# Shaping a minibinder against CheW

The target is the chemotaxis protein CheW from Nitrospirota.

Target sequence: MDKTETASKSDSLLAEVKSLRGRRQIVDVEEKTVKLVIFSLDDNMFAFYGDFIKEILQSLKVFFVPGCPDFIVGVINIRGDIESVLDIRGFLGCAPKNYGTDITLQKNNRIVIGQTDDFKSGIVVDSVVDVLDVSVHSIKASTAAISGALKDFAIGEFLYSDKNVIILDFNKIPDKL

Starting binder: MEEEIEELLEKLKDLIQETMDRIDEEEERGNEEAVAILYETLRMYVQDYFILRRIYRRVRRRRRRRRR

Here is the predicted structure of the unmutated complex.
């Protein structure tokens, strides 16, 4: 009896197993993804879904508008369009920040411009941590431990380098204005 | 009506930009009194602009729904 035939059958089976492993990896790569814009406010990390974010600005002068509520930092001119700039800390249950009349002097600050069909505004953040595509399966539902003002905005959680990121619903921002 | 609102929005954006430019100029000159007056002018134009922009978006939504 020719042992070459038996060894050939074993090699064929092993090749099929390796092919299935490779195909499984290809399927995992094809998983649906979503873009997150991750930013910091104080010691906390938050995100918006990237579909709402039009651009991220730096080095722009924000013009203070006297008599506005504290969460309105001021206004900016973006290529002929006038947009408000908001500090959302108070909406999230954090202490508001006083930016003064010349926010462009803050080296690390960024203004994240978000837009829906009915609303457009800038959100001043301490920094933009990352902009990345993640598997939709890596996003977990918000926990019941989220309470107070933050509960109104949180729509998911994501683990970024072992740190929790709370995903916020940009559509809820107009509700607080 | 929609075209009239668009025209007024453009005029307000121009006024806001001119006021911002004047603030920058007077700040460079150190004219604190002019800067304070200009910031009050800016406040008025910005308030009008955002009120009118809100009205404009409502008018556009109503026209889109009526065409159905």
């Amino acid at each position: 009896m020719d042992k070459t035939e038996t060894a050939s059958k074993s090699d064929s089976l092993l090749a099929e197993v390796k092919s299935l492993r490779g195909r499984r990896q290809i399927v995992d790569v094809e998983e649906k993804t979503v873009k997150l814009v991750i930013f910091s406010l104080d010691d906390n990390m938050f995100a918006f879904y990237g579909d709402f974010i039009k651009e991220i600005l730096q080095s722009l002068k924000v013009f203070f508008v006297p008599g506005c509520p504290d969460f309105i930092v001021g206004v900016i001119n973006i290529r002929g369009d006038i947009e408000s700039v908001l500090d959302i800390r108070g909406f999230l249950g954090c202490a508001p920040k006083n930016y003064g009349t010349d926010i462009t002097l803050q080296k690390n600050n960024r203004i994240v411009i978000g837009q829906t069909d009915d609303f457009k505004s800038g959100i001043v953040v301490d920094s933009v941590v990352d902009v990345l595509d993640v598997s939709v399966h890596s996003i977990k539902a918000s926990t019941a431990a989220i309470s107070g003002a933050l509960k109104d905005f949180a729509i998911g959680e994501f683990l970024y380098s072992d740190k929790n990121v709370i995903i916020l619903d940009f559509n809820k921002i107009p509700d607080k204005l | 009506m929609e075209e009239e609102i668009e025209e007024l929005l453009e005029k307000l954006k121009d006024l806001i930009q001119e006021t911002m430019d004047r603030i920058d100029e007077e700040e460079e000159r150190g004219n604190e009194e002019a800067v304070a007056i200009l910031y009050e002018t800016l406040r008025m134009y910005v308030q009008d602009y955002f009120i009118l922009r809100r009205i404009y978006r409502r008018v556009r939504r109503r026209r889109r729904r009526r065409r159905r």

No experiment stands behind the structures or binding outcomes described here; all are computed predictions.

## Helix 2 and the target surface around Phe63 and Ile82

Problem 1. What is the likely effect of L42F and R43Y, both in the binder's helix 2?

Solution. Likely a loss in binding. In the starting design, Leu42 rests against target Phe63, and Arg43 lies along target Val65 and Pro66. The variant cannot be placed reliably on CheW. Two new aromatic rings may crowd this loop, but the trial cannot separate their effects. The starting design remains the current lead.

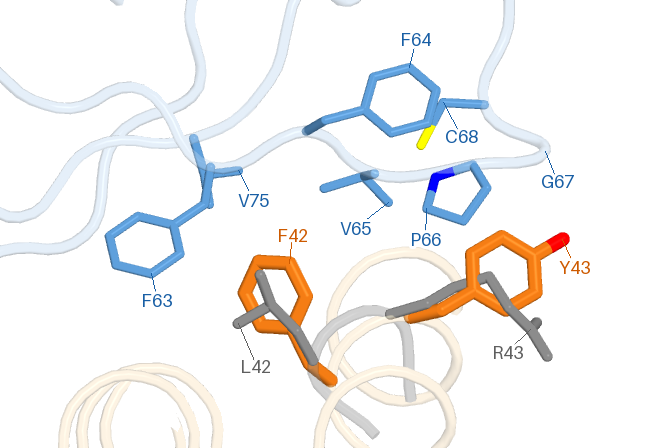
L42F and R43Y beside the target's Phe63 to Cys68 loop and Val75, with old side chains in gray, new ones in orange and target residues in blue. In every panel, a dashed line is a polar contact in that particular model; the discussion ignores those that don't recur across predictions.

Problem 2. Is predicted binding diminished in the R58L variant?

Solution. No; it is predicted to be enhanced. Neither arginine nor leucine at this helix 2 position keeps a steady contact with CheW, so the contacts do not explain the gain. Less charge repulsion within the binder's arginine-rich end is one possibility. R58L joins the current lead.

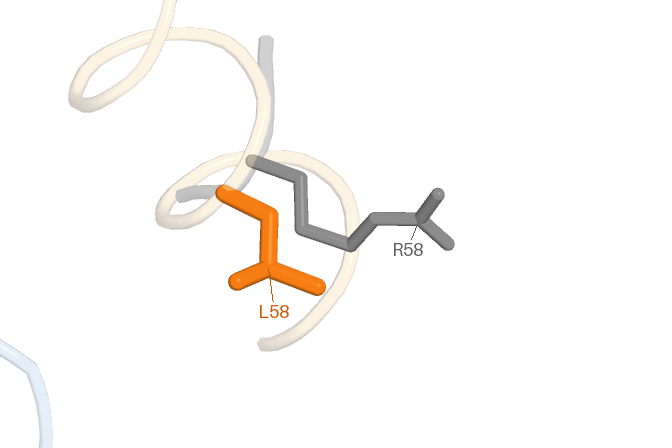
R58L, with no target residue near enough to be drawn.

Problem 3. In which direction does Y49F push predicted binding?

Solution. Sharply downward, in the model. Tyr49 in helix 2 sits against target Ile82, which phenylalanine only grazes. Binder Arg54 gains a hydrogen bond to the backbone of target Leu177, but binder Tyr39 and Phe50 lose contact with target Phe64 and Glu83, respectively. The mutation removes only a hydroxyl, suggesting that this group helps seat the helix. Tyr49 stays.

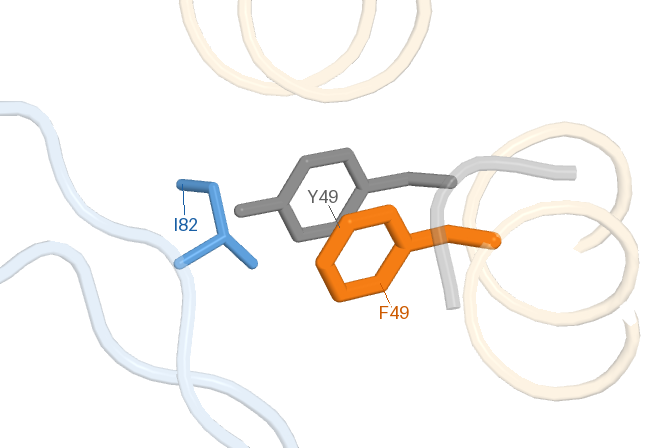
Y49F beside target Ile82.

Problem 4. If we make Q17A in helix 1, with F50L and R57H in helix 2, do we expect to lose affinity?

Solution. Yes, predicted affinity falls. Ala17 cannot make the hydrogen bond that Gln17 offers target Asn77. Phe50 covers target Val75, Ile82, Glu83 and Ser84, whereas the smaller Leu50 only brushes target Cys68, Ile72 and Ser84.

His57 settles against target Asp118, which also gains a salt bridge from binder Arg64, and binder Tyr49 bonds to the backbone of target Ile82. Lost packing at position 50 may outweigh these additions, though no mutation is tested alone. The current lead is unchanged.

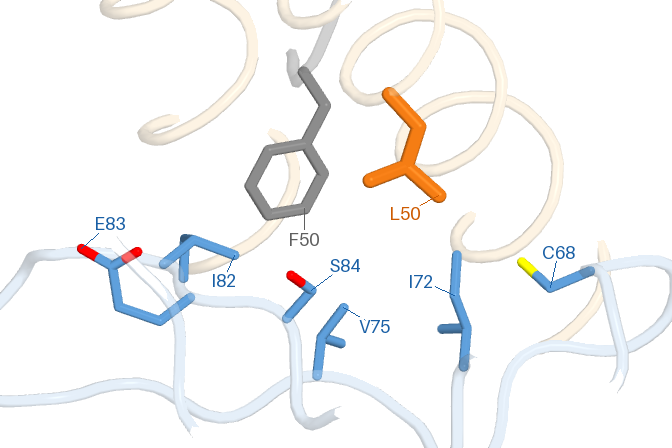
F50L among target Cys68, Ile72, Val75, Ile82, Glu83 and Ser84.

## Helix 1 opposite target Lys61 and Asn77

Problem 5. What happens to binding when the binder carries D24Q?

Solution. Binding probably deteriorates. Asp24 in helix 1 forms a salt bridge with target Lys61 and leans on target Phe63. Glutamine keeps the Phe63 contact but has no charge to pair with the lysine, which is the likely cost. Asp24 is retained.

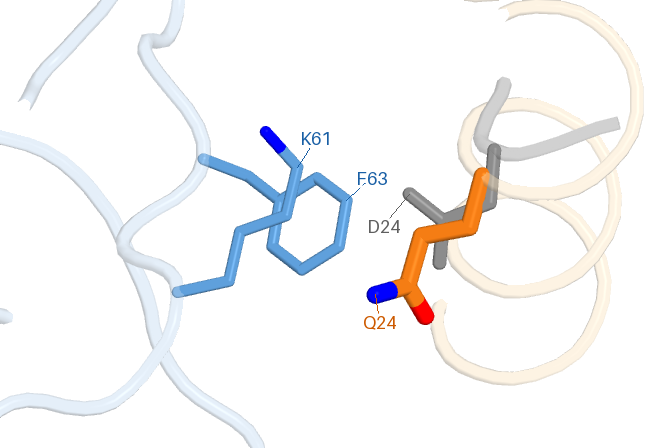
D24Q beside target Lys61 and Phe63.

Problem 6. What is the likely effect of Q17A together with R60V?

Solution. Likely a gain in binding. Ala17 again gives up the hydrogen bond to target Asn77, but binder Met20, a turn along helix 1, now reaches target Ile76 and Asn77. The smaller neighbor may let it settle against that strand. Position 60 in helix 2 has no lasting target contact before or after. Neither mutation can take sole credit, and both enter the current lead.

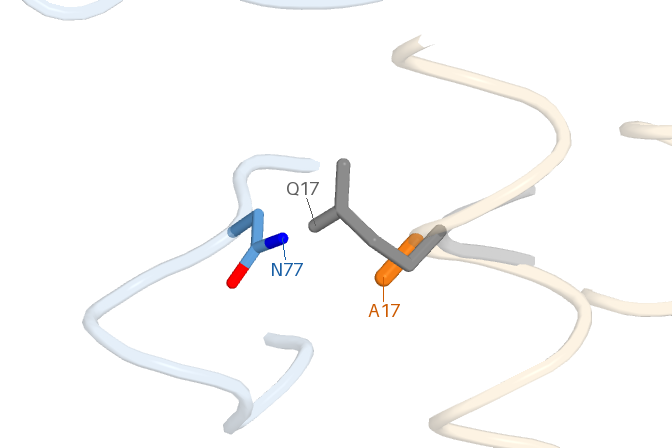
Q17A beside target Asn77.

## Helix 2 across the target's loops and strands

Problem 7. Is predicted binding diminished when R43Y is the only mutation?

Solution. Yes, it is predicted to be greatly diminished. Tyrosine lies against target Val65 and Pro66 just as arginine does, and binder Phe50 even gains contact with target Val75. The contacts therefore leave the loss unexplained, although a rigid ring may suit this loop less well than a flexible chain. The mutation is dropped.

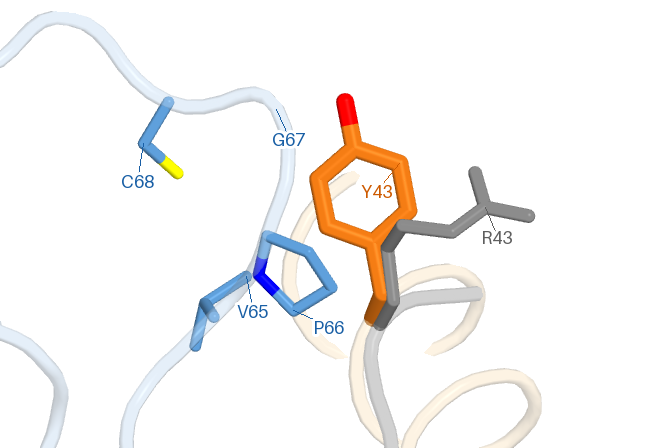
R43Y beside target Val65, Pro66, Gly67 and Cys68.

Problem 8. In which direction does R53M push predicted binding?

Solution. Downward, as computed. Arg53 in helix 2 donates hydrogen bonds to the backbones of target Ile82 and Lys120 and forms a salt bridge with target Glu83. Methionine can do neither and only skims target Asp118.

The binder shifts, bringing its Ala17 onto target Ile82 and its Leu42 onto target Val65 and Val75. Meanwhile, its Lys13 leaves target Asp81 and Ile82, and its Arg43 leaves target Pro66. Arg53 appears to be a polar anchor, and it stays.

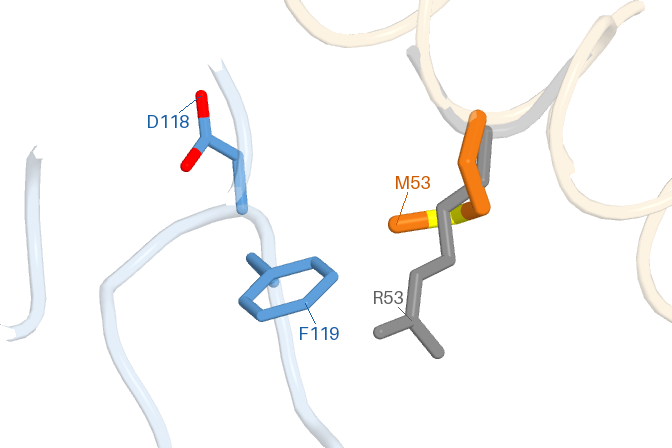
R53M near target Asp118 and Phe119, with the old binder laid onto the new pose.

Problem 9. If we make F50Q, R53K and R57G along helix 2, do we expect to lose affinity?

Solution. Yes, predicted affinity falls steeply. Phe50 lies against target Glu83 and Ser84, while Gln50 makes only glancing contacts. Lys53 keeps the salt bridge to target Glu83 but loses arginine's backbone hydrogen bonds. Gly57 gives up both packing and a backbone hydrogen bond with target Asp118, and glycine also tends to destabilize helices. Any of these could contribute, and none is kept.

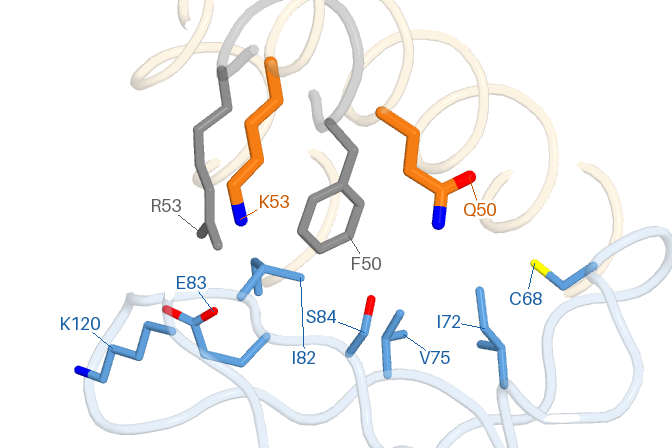
F50Q and R53K with target residues including Ile72, Ile82, Glu83, Ser84 and Lys120.

## Both helices, from target Phe63 to Leu177

Problem 10. What happens to binding when the binder carries I16V, Y39W and F50L?

Solution. Binding probably deteriorates severely. In the current lead, Ile16 in helix 1 touches target Ile82. In helix 2, Tyr39 meets target Phe63 and Phe64, and Phe50 meets target Glu83 and Ser84. The variant has no trustworthy bound arrangement, so its contacts are unknown. Replacing Phe50 again accompanies a loss, but the smaller valine or bulkier tryptophan could also matter. The current lead stands.

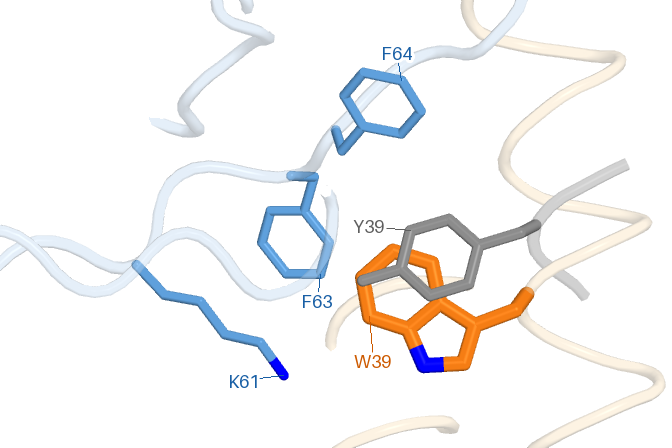
Y39W beside target Lys61, Phe63 and Phe64.

Problem 11. Is predicted binding diminished in the variant with I16M, Y45H and R57H?

Solution. No; the model has it enhanced. Met16 keeps isoleucine's contact with target Ile82, and position 45 in helix 2 has no steady partner either way. Where Arg57 engages target Asp118, His57 rests on target Pro174 and hydrogen bonds to target Asp175, a pairing that plausibly suits a compact polar ring.

The pose shifts as well. Binder Lys13 trades its salt bridge with target Asp81 for one with Glu83 and bonds to the backbone of target Ile82, which binder Ala17 now touches. Binder Arg43 and Val46 part from target Pro66 and Val75, respectively. The gain belongs to the combination, which becomes the current lead.

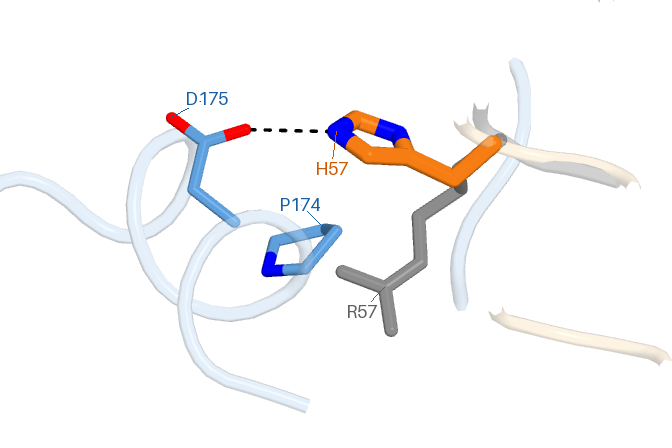
R57H beside target Pro174 and Asp175, with the old binder laid onto the new pose.

Problem 12. In which direction does L8R push predicted binding?

Solution. Nowhere much; predicted binding stays about level. Position 8 in helix 1 makes no regular contact with CheW as either leucine or arginine, which probably explains why a new charge is tolerated. The current lead keeps Leu8.

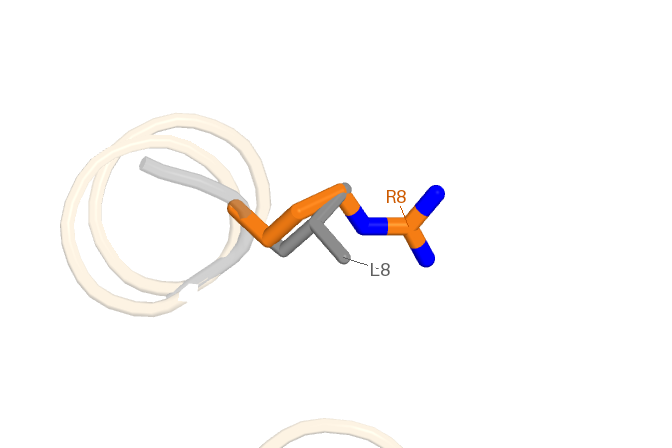
L8R, with no target residue close enough to show.

Problem 13. If we make M20Q and R61L, do we expect to lose affinity?

Solution. Yes, predicted affinity drops a long way. Met20 in helix 1 spans target Phe63, Val75, Ile76, Asn77 and Ile82, whereas Arg61 in helix 2 only grazes target Asp175. No dependable pose emerges for the variant. Placing a polar amide on Met20's largely hydrophobic patch seems the likelier cause, though R61L cannot be excluded. Both mutations are discarded.

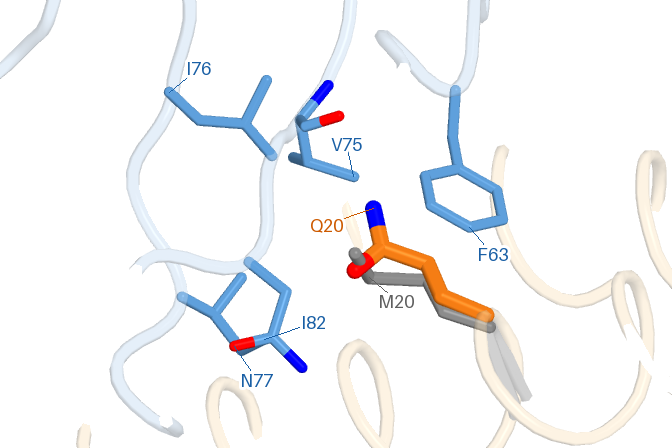
M20Q among target Phe63, Val75, Ile76, Asn77 and Ile82, with the variant laid onto the earlier design's pose.

Problem 14. What happens to binding when helix 2 carries R43E and R61K?

Solution. Binding probably improves. Glu43 keeps arginine's contacts with target Val65 and Cys68 and adds packing and a backbone hydrogen bond at target Gly67. Binder Gln47 also bonds to that backbone, and binder Val46 reaches target Cys68. Lys61 turns a faint contact with target Asp175 into a salt bridge. Either site could supply the gain, and both mutations join the current lead.

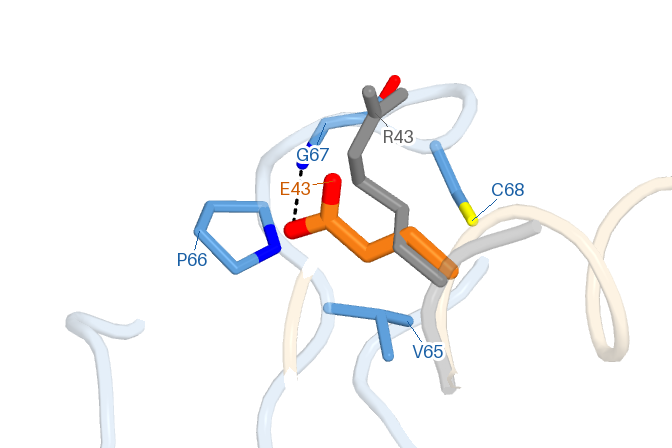
R43E beside target Val65, Pro66, Gly67 and Cys68.

Problem 15. What is the likely effect of F50L with R54H, a turn apart in helix 2?

Solution. Likely a large loss in binding. Phe50 now nestles among target Ile72, Ser84, Leu86 and Leu177, while Leu50 reaches only target Cys68 and Ile72. The shorter His54 loses arginine's hydrogen bond to the backbone of target Leu177.

Binder Gln47 also slips off target Cys68. New contacts from binder Val46 to target Val75 and from binder His57 to target Asp118 apparently do not compensate. Both mutations withdraw from target Leu177, so neither can be blamed alone, and neither is kept.

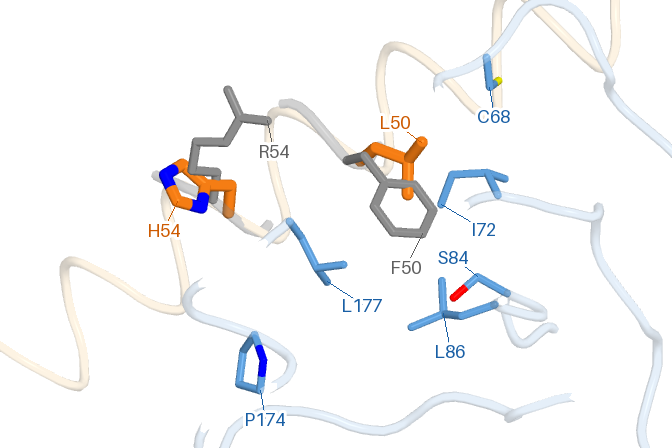
F50L and R54H among target Cys68, Ile72, Ser84, Leu86, Pro174 and Leu177.

## The whole interface

The best design comes from trial 14 and carries I16M, Q17A, R43E, Y45H, R57H, R58L, R60V and R61K. It is predicted to bind far better than the starting design, with a confidently modelled interface.

Final binder: MEEEIEELLEKLKDLMAETMDRIDEEEERGNEEAVAILYETLEMHVQDYFILRRIYHLVVKRRRRRRR

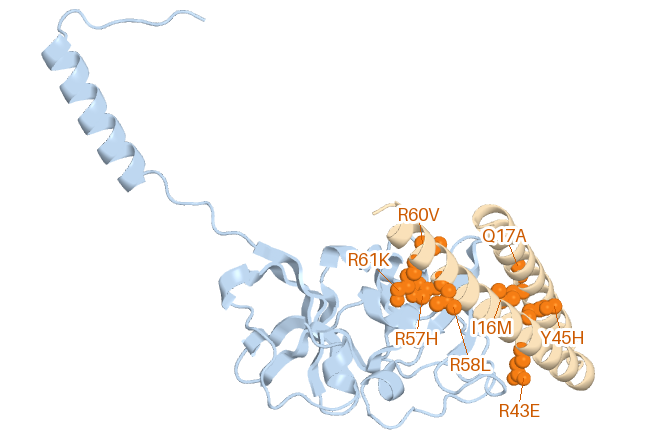
The final complex, with the target in pale blue, the binder in pale orange and side chains that differ from the start as orange spheres.

The predictions favor a hydrophobic center. Binder Met20 and Leu42 cover target Phe63 and Val75, binder Met16 and Ala17 meet target Ile82, and a large aromatic side chain at position 50 reaches target Ile72, Leu86 and Leu177. Every replacement of Met20 or Phe50 fares worse, though always alongside other mutations.

Around that center, the predictions favor specific polar partners. Single mutations support an acid at binder position 24 for target Lys61 and an arginine at 53 for the target's backbone. They also support tyrosine over phenylalanine at 49, although Tyr49 is not among the final contacts. Combined mutations suggest glutamate at 43 for target Gly67, arginine at 54 for target Leu177, and histidine at 57 with lysine at 61 for target Asp175. Leucine is preferred to arginine at 58 without any steady contact.

The changes to avoid, by these predictions, are tyrosine at binder position 43, a neutral side chain at 24 or 53, loss of the hydroxyl at 49, and probably a polar residue at 20 or a smaller one at 50.